The target was a DUF1987 domain-containing protein from Catalimonadaceae.

Target sequence: MEPLQIAATPTSPEVQMNAQKGHFILRGVSDEEDALGFYFPLIQWMDNYVQHSQDHTTLDIQLKYFNTASAKALFEIVKRMGVLHKSGKNIEVNWFYDAEDPVLKEDIEQFADLTDVPINVTSGAQLS

Starting nanobody (VHH), numbered sequentially along the chain: QVQLQESGGGLVQAGGSLRLSCTASGRTDEISLTGWFRQAPGKDREFVAAITRSDGITDNAGSVKGRFTISRDNAKNTVYLQMNSLKPEDTAVYYCAAVPSYISDEPEPNMYWGQGTQVTVSS

Folding the sequences together gives this model.
Amino acid sequence: MEPLQIAATPTSPEVQMNAQKGHFILRGVSDEEDALGFYFPLIQWMDNYVQHSQDHTTLDIQLKYFNTASAKALFEIVKRMGVLHKSGKNIEVNWFYDAEDPVLKEDIEQFADLTDVPINVTSGAQLS
Amino acid sequence: QVQLQESGGGLVQAGGSLRLSCTASGRTDEISLTGWFRQAPGKDREFVAAITRSDGITDNAGSVKGRFTISRDNAKNTVYLQMNSLKPEDTAVYYCAAVPSYISDEPEPNMYWGQGTQVTVSS
């Protein structure tokens, strides 16, 4: 699979999707009016990846903000991590949030509950 | 458990219009969002437009913005793509895709695709 890389803008996140390493990064702000078009290719990319995944897959999310359309798409991405988890693969989902935004924390917790995917939630931002 | 059938493709002259339909069957009340993609010969499949089932939020690719309009009729389990001011560059096989709202307990893709409908725009 070819890697997927997208540079960040003020309203759309940086994306790094590396199938060979099994490492995915979403970083920045997700506030586009056309967020579905931004994320639909990522959802498709994830569906292809889960068929030929690595034994260990890491998803790192550092979004300072995400709108309602982005939330629906992010839910689908986390569900794909859940597919790997249920199939017996090793997964890690790390979600970094701004400690000054408690609404964001509640949204992340809802993702974990609805997907049944274990999510490591950490305040502050550090992506290695 | 969702089957998608596209229709409405065909041959049209530049500047003309077509309306594509994507009708879903099976567990259609569980579709979260539906999109249109297209693939021209020798090119990668590219995003065209998408719409959410529940609240009708829409999105269009920049190359078709202002010319294409996506809409839905939930009672008919149908999503439409109205294509106006068609250009030869719009020539492609157009695919409908759907993402269900439920989580599968089995390790399988959750995204469904139609078989495609050909759109040919002559100059």

All structures were computed rather than measured, and every statement about binding is a prediction drawn from a modeled interface.

Design 1 changed the starting nanobody from L to V at position 33 in CDR1 and from D to V at position 59 in CDR2. It underperformed in silico. Neither sequence could be placed on the target with confidence, so contacts offered no explanation, and the starting sequence remained the working design.

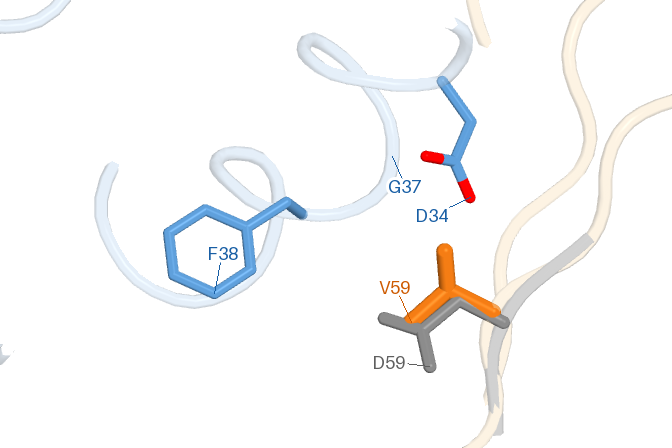
D to V at position 59 near target D34, G37 and F38, with the old binder laid onto the new pose; in close-ups, old side chains are gray, new ones orange and target residues blue. These views use one predicted model apiece and draw its polar contacts as dashes; the description keeps to bonds found in a majority of the models.

Design 2 combined G to S at position 35 in CDR1 with I to V at position 103 in CDR3, and was expected to reduce affinity. Again the models gave no reliable binding arrangement before or after, leaving the cause unknown. Both substitutions were dropped.

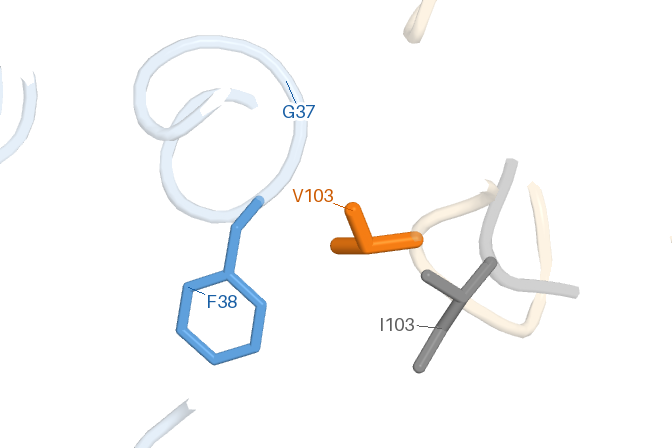
I to V at position 103 near target G37 and F38, with the old binder laid onto the new pose.

Design 3 altered neighbors in CDR3, N to G at position 110 and M to T at position 111. The pair was predicted to be helpful, and this became the working design. The nanobody now had a well-defined placement, in which its T111 packed against target Q44 and its G110 grazed target D47 and Q51. Smaller side chains may have let this stretch of the loop lie closer to the target helix, although the benefit could not be assigned to either substitution alone.

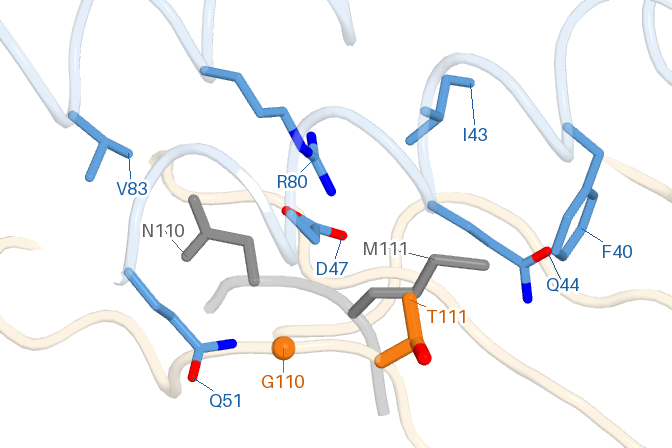
N to G at position 110 and M to T at position 111, with target residues including Q44, D47, Q51 and R80.

Design 4 made a single substitution in CDR2, D to N at position 59, which was predicted to destabilize the complex greatly. In the working design, binder D59 hydrogen-bonded to the backbone of target D34, A35, L36 and G37 and packed against D34 and L36. With asparagine, the model no longer settled on a position for the nanobody. This part of the target is the start of a helix, where exposed backbone NH groups and a partial positive charge suit a carboxylate. Asparagine is almost the same size but is neutral and trades an acceptor oxygen for a donor, so it probably could not cap the helix as well. Aspartate was kept.

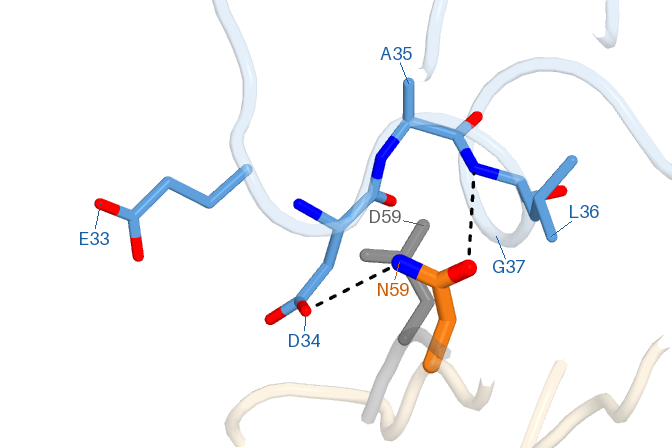
D to N at position 59 beside target residues E33 through G37.

Design 5 carried three CDR3 substitutions: A to F at position 97, V to M at position 99 and S to Y at position 101. It underperformed badly in silico and was set aside. Binder A97 had rested against target F40, binder V99 against target F40 and I43, and the backbone of binder S101 had hydrogen-bonded to target K79. The variant could not be docked reliably. Every replacement was larger than the original, so crowding was a plausible cause, though no one position could be blamed.

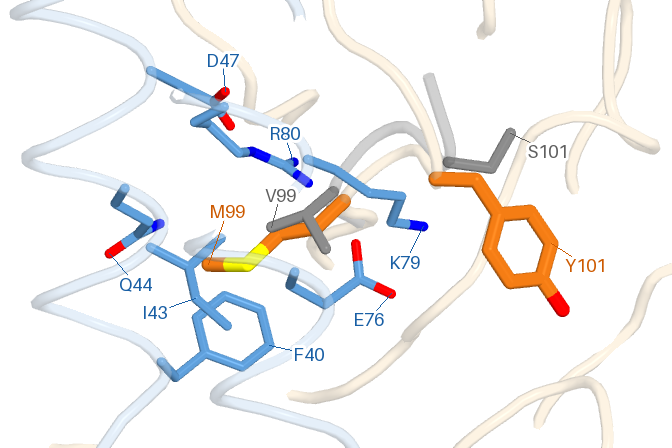
V to M at position 99 and S to Y at position 101, laid onto the earlier design's pose, with target residues including F40, I43, E76 and K79.

In design 6, L to P at position 33 was expected to reduce affinity sharply. The binder's leucine had packed against target L36 and F40, whereas the proline variant had no dependable placement. Proline reaches less far toward this hydrophobic patch, lacks a backbone NH and restricts the chain's shape, any of which might have disturbed CDR1. The working design kept leucine.

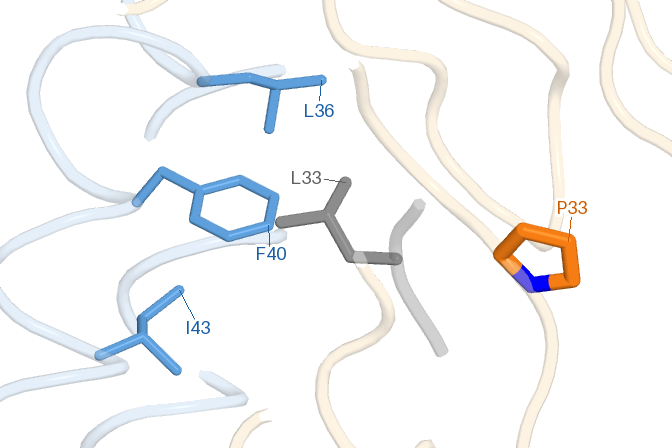
L to P at position 33, laid onto the earlier design's pose, with target L36, F40 and I43.

Design 7 introduced G to T at position 35, a substitution predicted to be harmless but of no clear benefit. Binder G35 had only brushed target F40, and threonine packed against it. Elsewhere, binder T111 gained packing with target F40 and binder F47 with target D34, while binder L33 lost its contact with target F40 and binder T52 lost its contact with target L36. The site appeared to have room for threonine, but the gains and losses may have canceled out. The working design was unchanged.

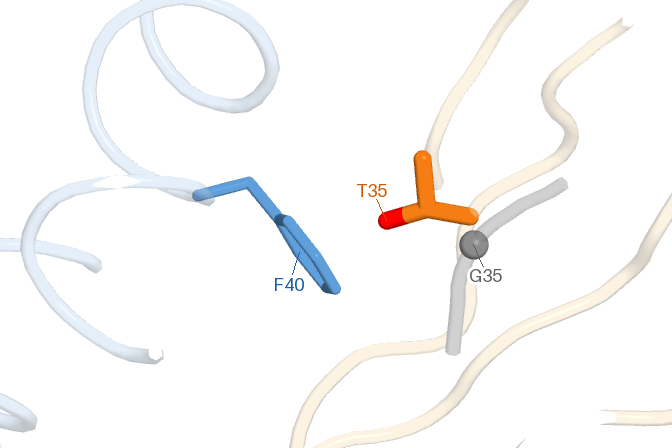
G to T at position 35 next to target F40.

Design 8 paired L to V at position 33 with S to N at position 101, and was predicted to be very harmful. Binder L33 had packed against target L36 and F40, and binder S101 had made a backbone hydrogen bond to target K79, but the new model was too uncertain to show what remained. Valine may have been too short to reach the hydrophobic patch, or asparagine may have fitted poorly where serine sat. Neither was carried forward.

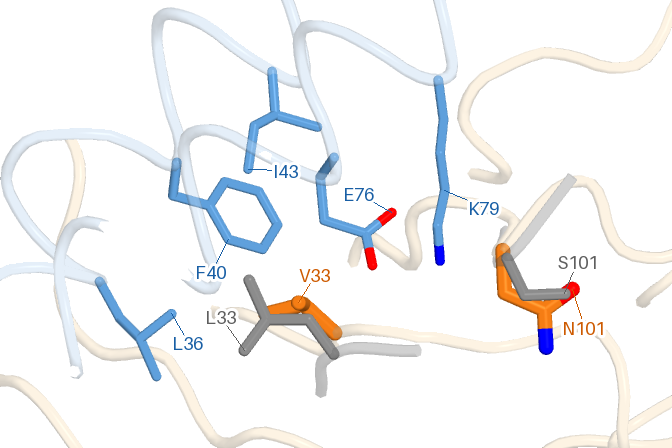
L to V at position 33 and S to N at position 101, with target L36, F40, I43, E76 and K79.

Design 9 brought together G to D at position 35, I to E at position 57 and D to N at position 59. A large loss of affinity was expected, and the working design stayed as it was. Binder G35 had lain at the edge of target F40, binder I57 in CDR2 had packed against target A69 and K72, and binder D59 had bonded to the backbone at the start of the helix. No trustworthy pose replaced that arrangement. Asparagine at position 59 had been very damaging alone in design 4, so this result said little about the new acidic residues.

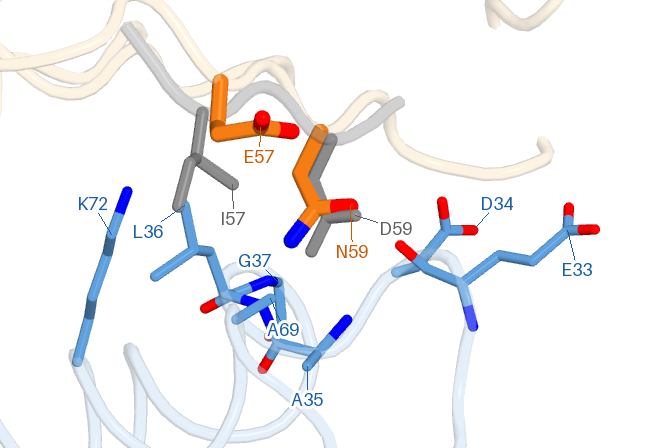
D to N at position 59 and I to E at position 57, with target E33 through G37, A69 and K72.

Design 10 substituted S to D at position 32 in CDR1, along with D to Y at position 55 and T to F at position 58 in CDR2. Together they were predicted to destabilize the complex severely. Binder S32 had hydrogen-bonded to target E76, binder D55 had formed a salt bridge with target K72, and binder T58 had lightly contacted target L36. The variant's placement was unresolved. Aspartate at position 32 could have been repelled by the target's glutamate, and tyrosine at position 55 lacked the charge for a salt bridge, but these effects were not separated. The set was discarded.

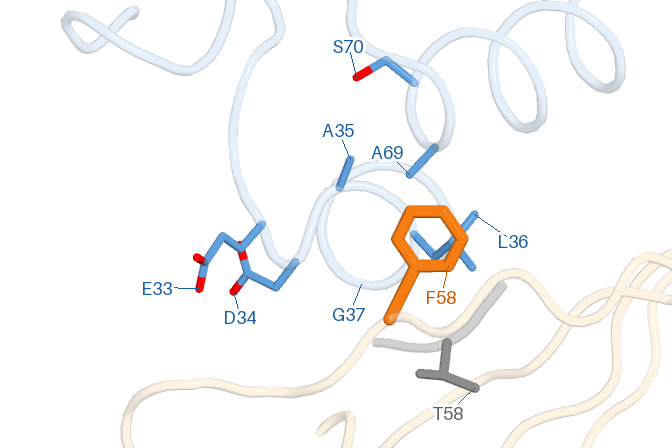
T to F at position 58, laid onto the earlier design's pose, with target residues including L36, A69 and S70.

Design 11 contained D to Y at position 55, S to D at position 101 and Y to W at position 102. In silico, it underperformed the working design by a wide margin and was not kept. Beforehand, binder D55 had paired with target K72 and the backbone of binder S101 with target K79, while binder Y102 in CDR3 had hydrogen-bonded to target D47 and packed against R80 and V83. Afterward there was no credible pose. Losing the salt bridge, putting an acid near target E76 and replacing the tyrosine hydroxyl with a bulkier ring system were all possible causes.

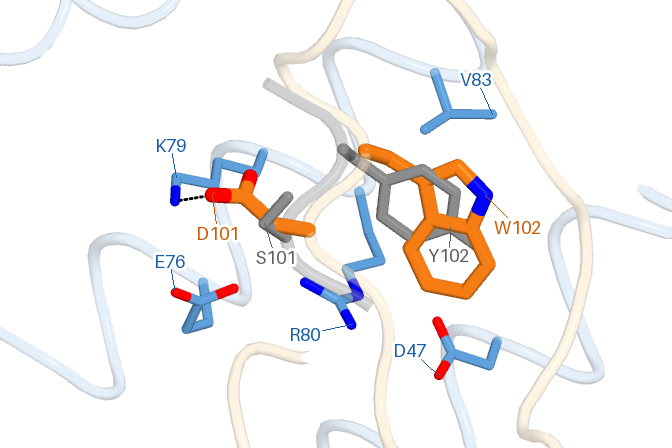
Y to W at position 102 and S to D at position 101, with target D47, E76, K79, R80 and V83.

Design 12 tested D to I at position 59, which was predicted to be highly harmful. The bonds from binder D59 to the backbone of target D34 through G37 gave way to an uncertain placement. An isoleucine side chain cannot accept hydrogen bonds, so the result supported the inference from design 4 that this site needed a carboxylate more than it needed packing. Aspartate again stayed.

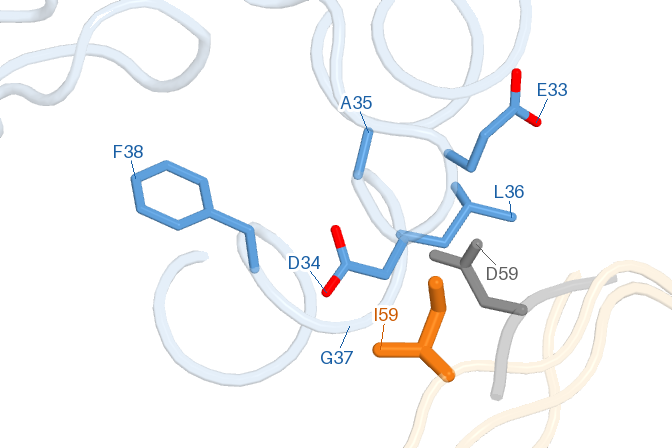
D to I at position 59 beside target residues E33 through F38.

With design 13, P to S at position 100 in CDR3 was expected to enhance affinity substantially, and it was adopted into the working design. Proline and serine both made a backbone hydrogen bond to target R80, so the differences lay elsewhere. Binder V99 gained packing with target E76, binder S101 gained a hydrogen bond to that same residue, and binder T52 packed against target K72. Binder L33 lost its contact with target L36. Removing the proline ring may have freed the loop to fit better along the helix bearing target E76 and R80.

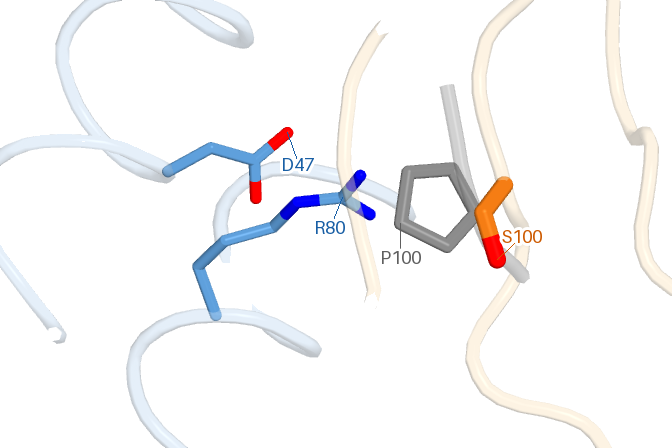
P to S at position 100, with target D47 and R80.

Design 14 combined L to F at position 33 with I to S at position 103 and P to E at position 107, the latter two in CDR3. It was predicted to stabilize the complex and became the working design. Where binder L33 had packed against target F40, phenylalanine packed against target L36 and I43. Binder position 103 went from no persistent contact to a glancing one with target K79, and position 107 had no persistent contact in either form. Binder S32 also gained packing with target E76, binder T111 gained packing with target I43, and framework W113 formed a hydrogen bond to target Q44. The aromatic ring plausibly spanned the hydrophobic patch better, but it was never tested apart from the other substitutions.

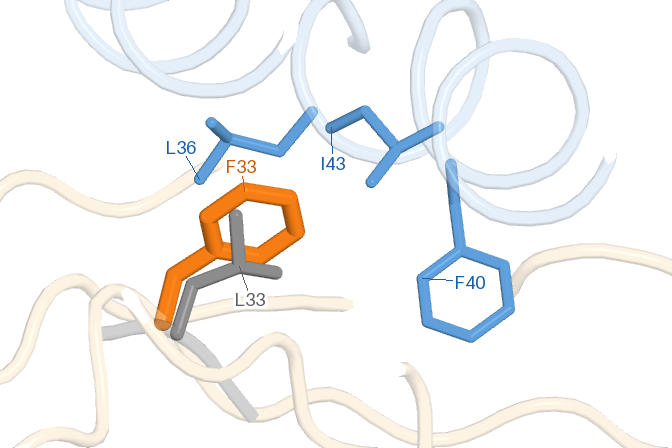
L to F at position 33, with target L36, F40 and I43.

In design 15, T to F at position 111 was predicted to be harmful. Like threonine, phenylalanine packed against target F40, I43 and Q44 and made a backbone hydrogen bond to target D47. Binder F33 gained contacts with target F40 and A73, and binder F47 with target F40. However, binder A97 and W113 both lost their packing with target F40, and W113 lost its hydrogen bond to target Q44. The larger ring seemed to displace its neighbors without reaching any new partner itself, and threonine was retained.

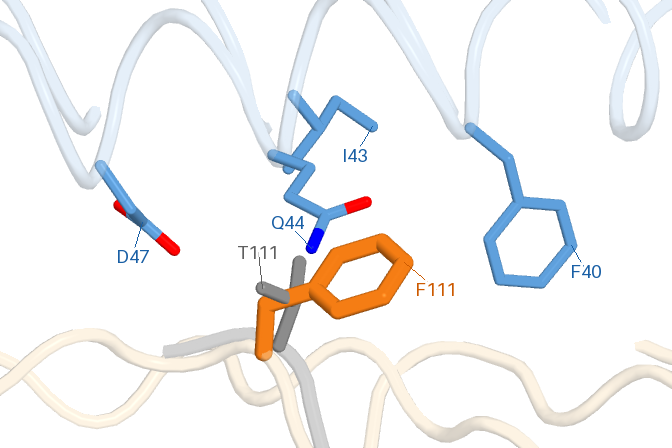
T to F at position 111, with target F40, I43, Q44 and D47.

Design 16 made three changes in CDR3: S to N at position 100, P to S at position 109 and G to I at position 110. The combination was expected to reduce affinity greatly and was not adopted. Binder position 100 kept its backbone hydrogen bond to target R80, and position 109 still just grazed target D47. Binder G110 had also hydrogen-bonded to target R80 through its backbone, whereas isoleucine made only faint contact with D47 and R80. Binder F33 gained packing with target F40 and binder T111 a hydrogen bond to target D47, but the contacts of binder I57 with target K72, binder T111 with target I43 and binder W113 with target Q44 disappeared. A branched side chain may have prevented the close approach that glycine allowed, though the other substitutions could have contributed.

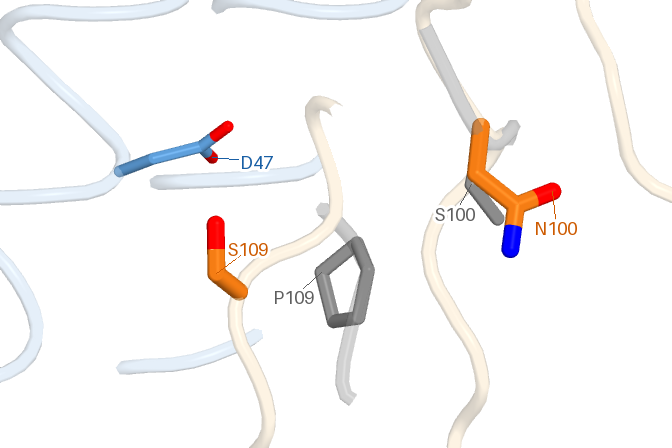
P to S at position 109 and S to N at position 100 near target D47, with the old binder laid onto the new pose.

Design 14 was the best overall, far outperforming the starting nanobody in silico and giving a confidently modeled interface. It carried L to F at position 33, P to S at position 100, I to S at position 103, P to E at position 107, N to G at position 110 and M to T at position 111.

Final sequence: QVQLQESGGGLVQAGGSLRLSCTASGRTDEISFTGWFRQAPGKDREFVAAITRSDGITDNAGSVKGRFTISRDNAKNTVYLQMNSLKPEDTAVYYCAAVSSYSSDEEEPGTYWGQGTQVTVSS

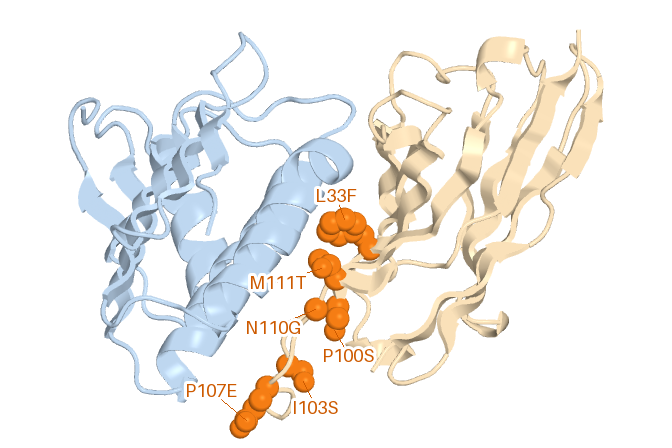
The whole final complex, with the target in pale blue, the binder in pale orange and side chains that differ from the start as orange spheres.

The predictions favored a binder that covered the target's hydrophobic L36, F40 and I43 with well-fitted side chains. Binder F33, A50, A97, V99 and T111 did this together with framework F37 and W113. A large hydrophobic residue appeared to suit binder position 33, and compact residues suited positions 110 and 111 beside target Q44 and D47.

Around that patch, the models favored specific polar partners. The best-supported was aspartate at binder position 59, bonding to the backbone at the start of the helix near target A35 and L36. The best design also paired binder D55 with target K72 and framework K65 with target E33. Small hydroxyl-bearing residues at binder positions 32 and 101 bonded to target E76, with S101 also reaching target K79, and binder Y102 packed against target K79 and V83. Target R80 engaged the binder's backbone at positions 100 and 110, where serine and glycine were the favored residues.

The predictions argued most directly against asparagine or isoleucine at binder position 59, proline at positions 33 and 100, and phenylalanine at position 111. Added bulk at binder positions 97, 99, 101 and 110, an acid facing target E76 and loss of the charge at binder position 55 were also disfavored, although that evidence came only from designs with several substitutions.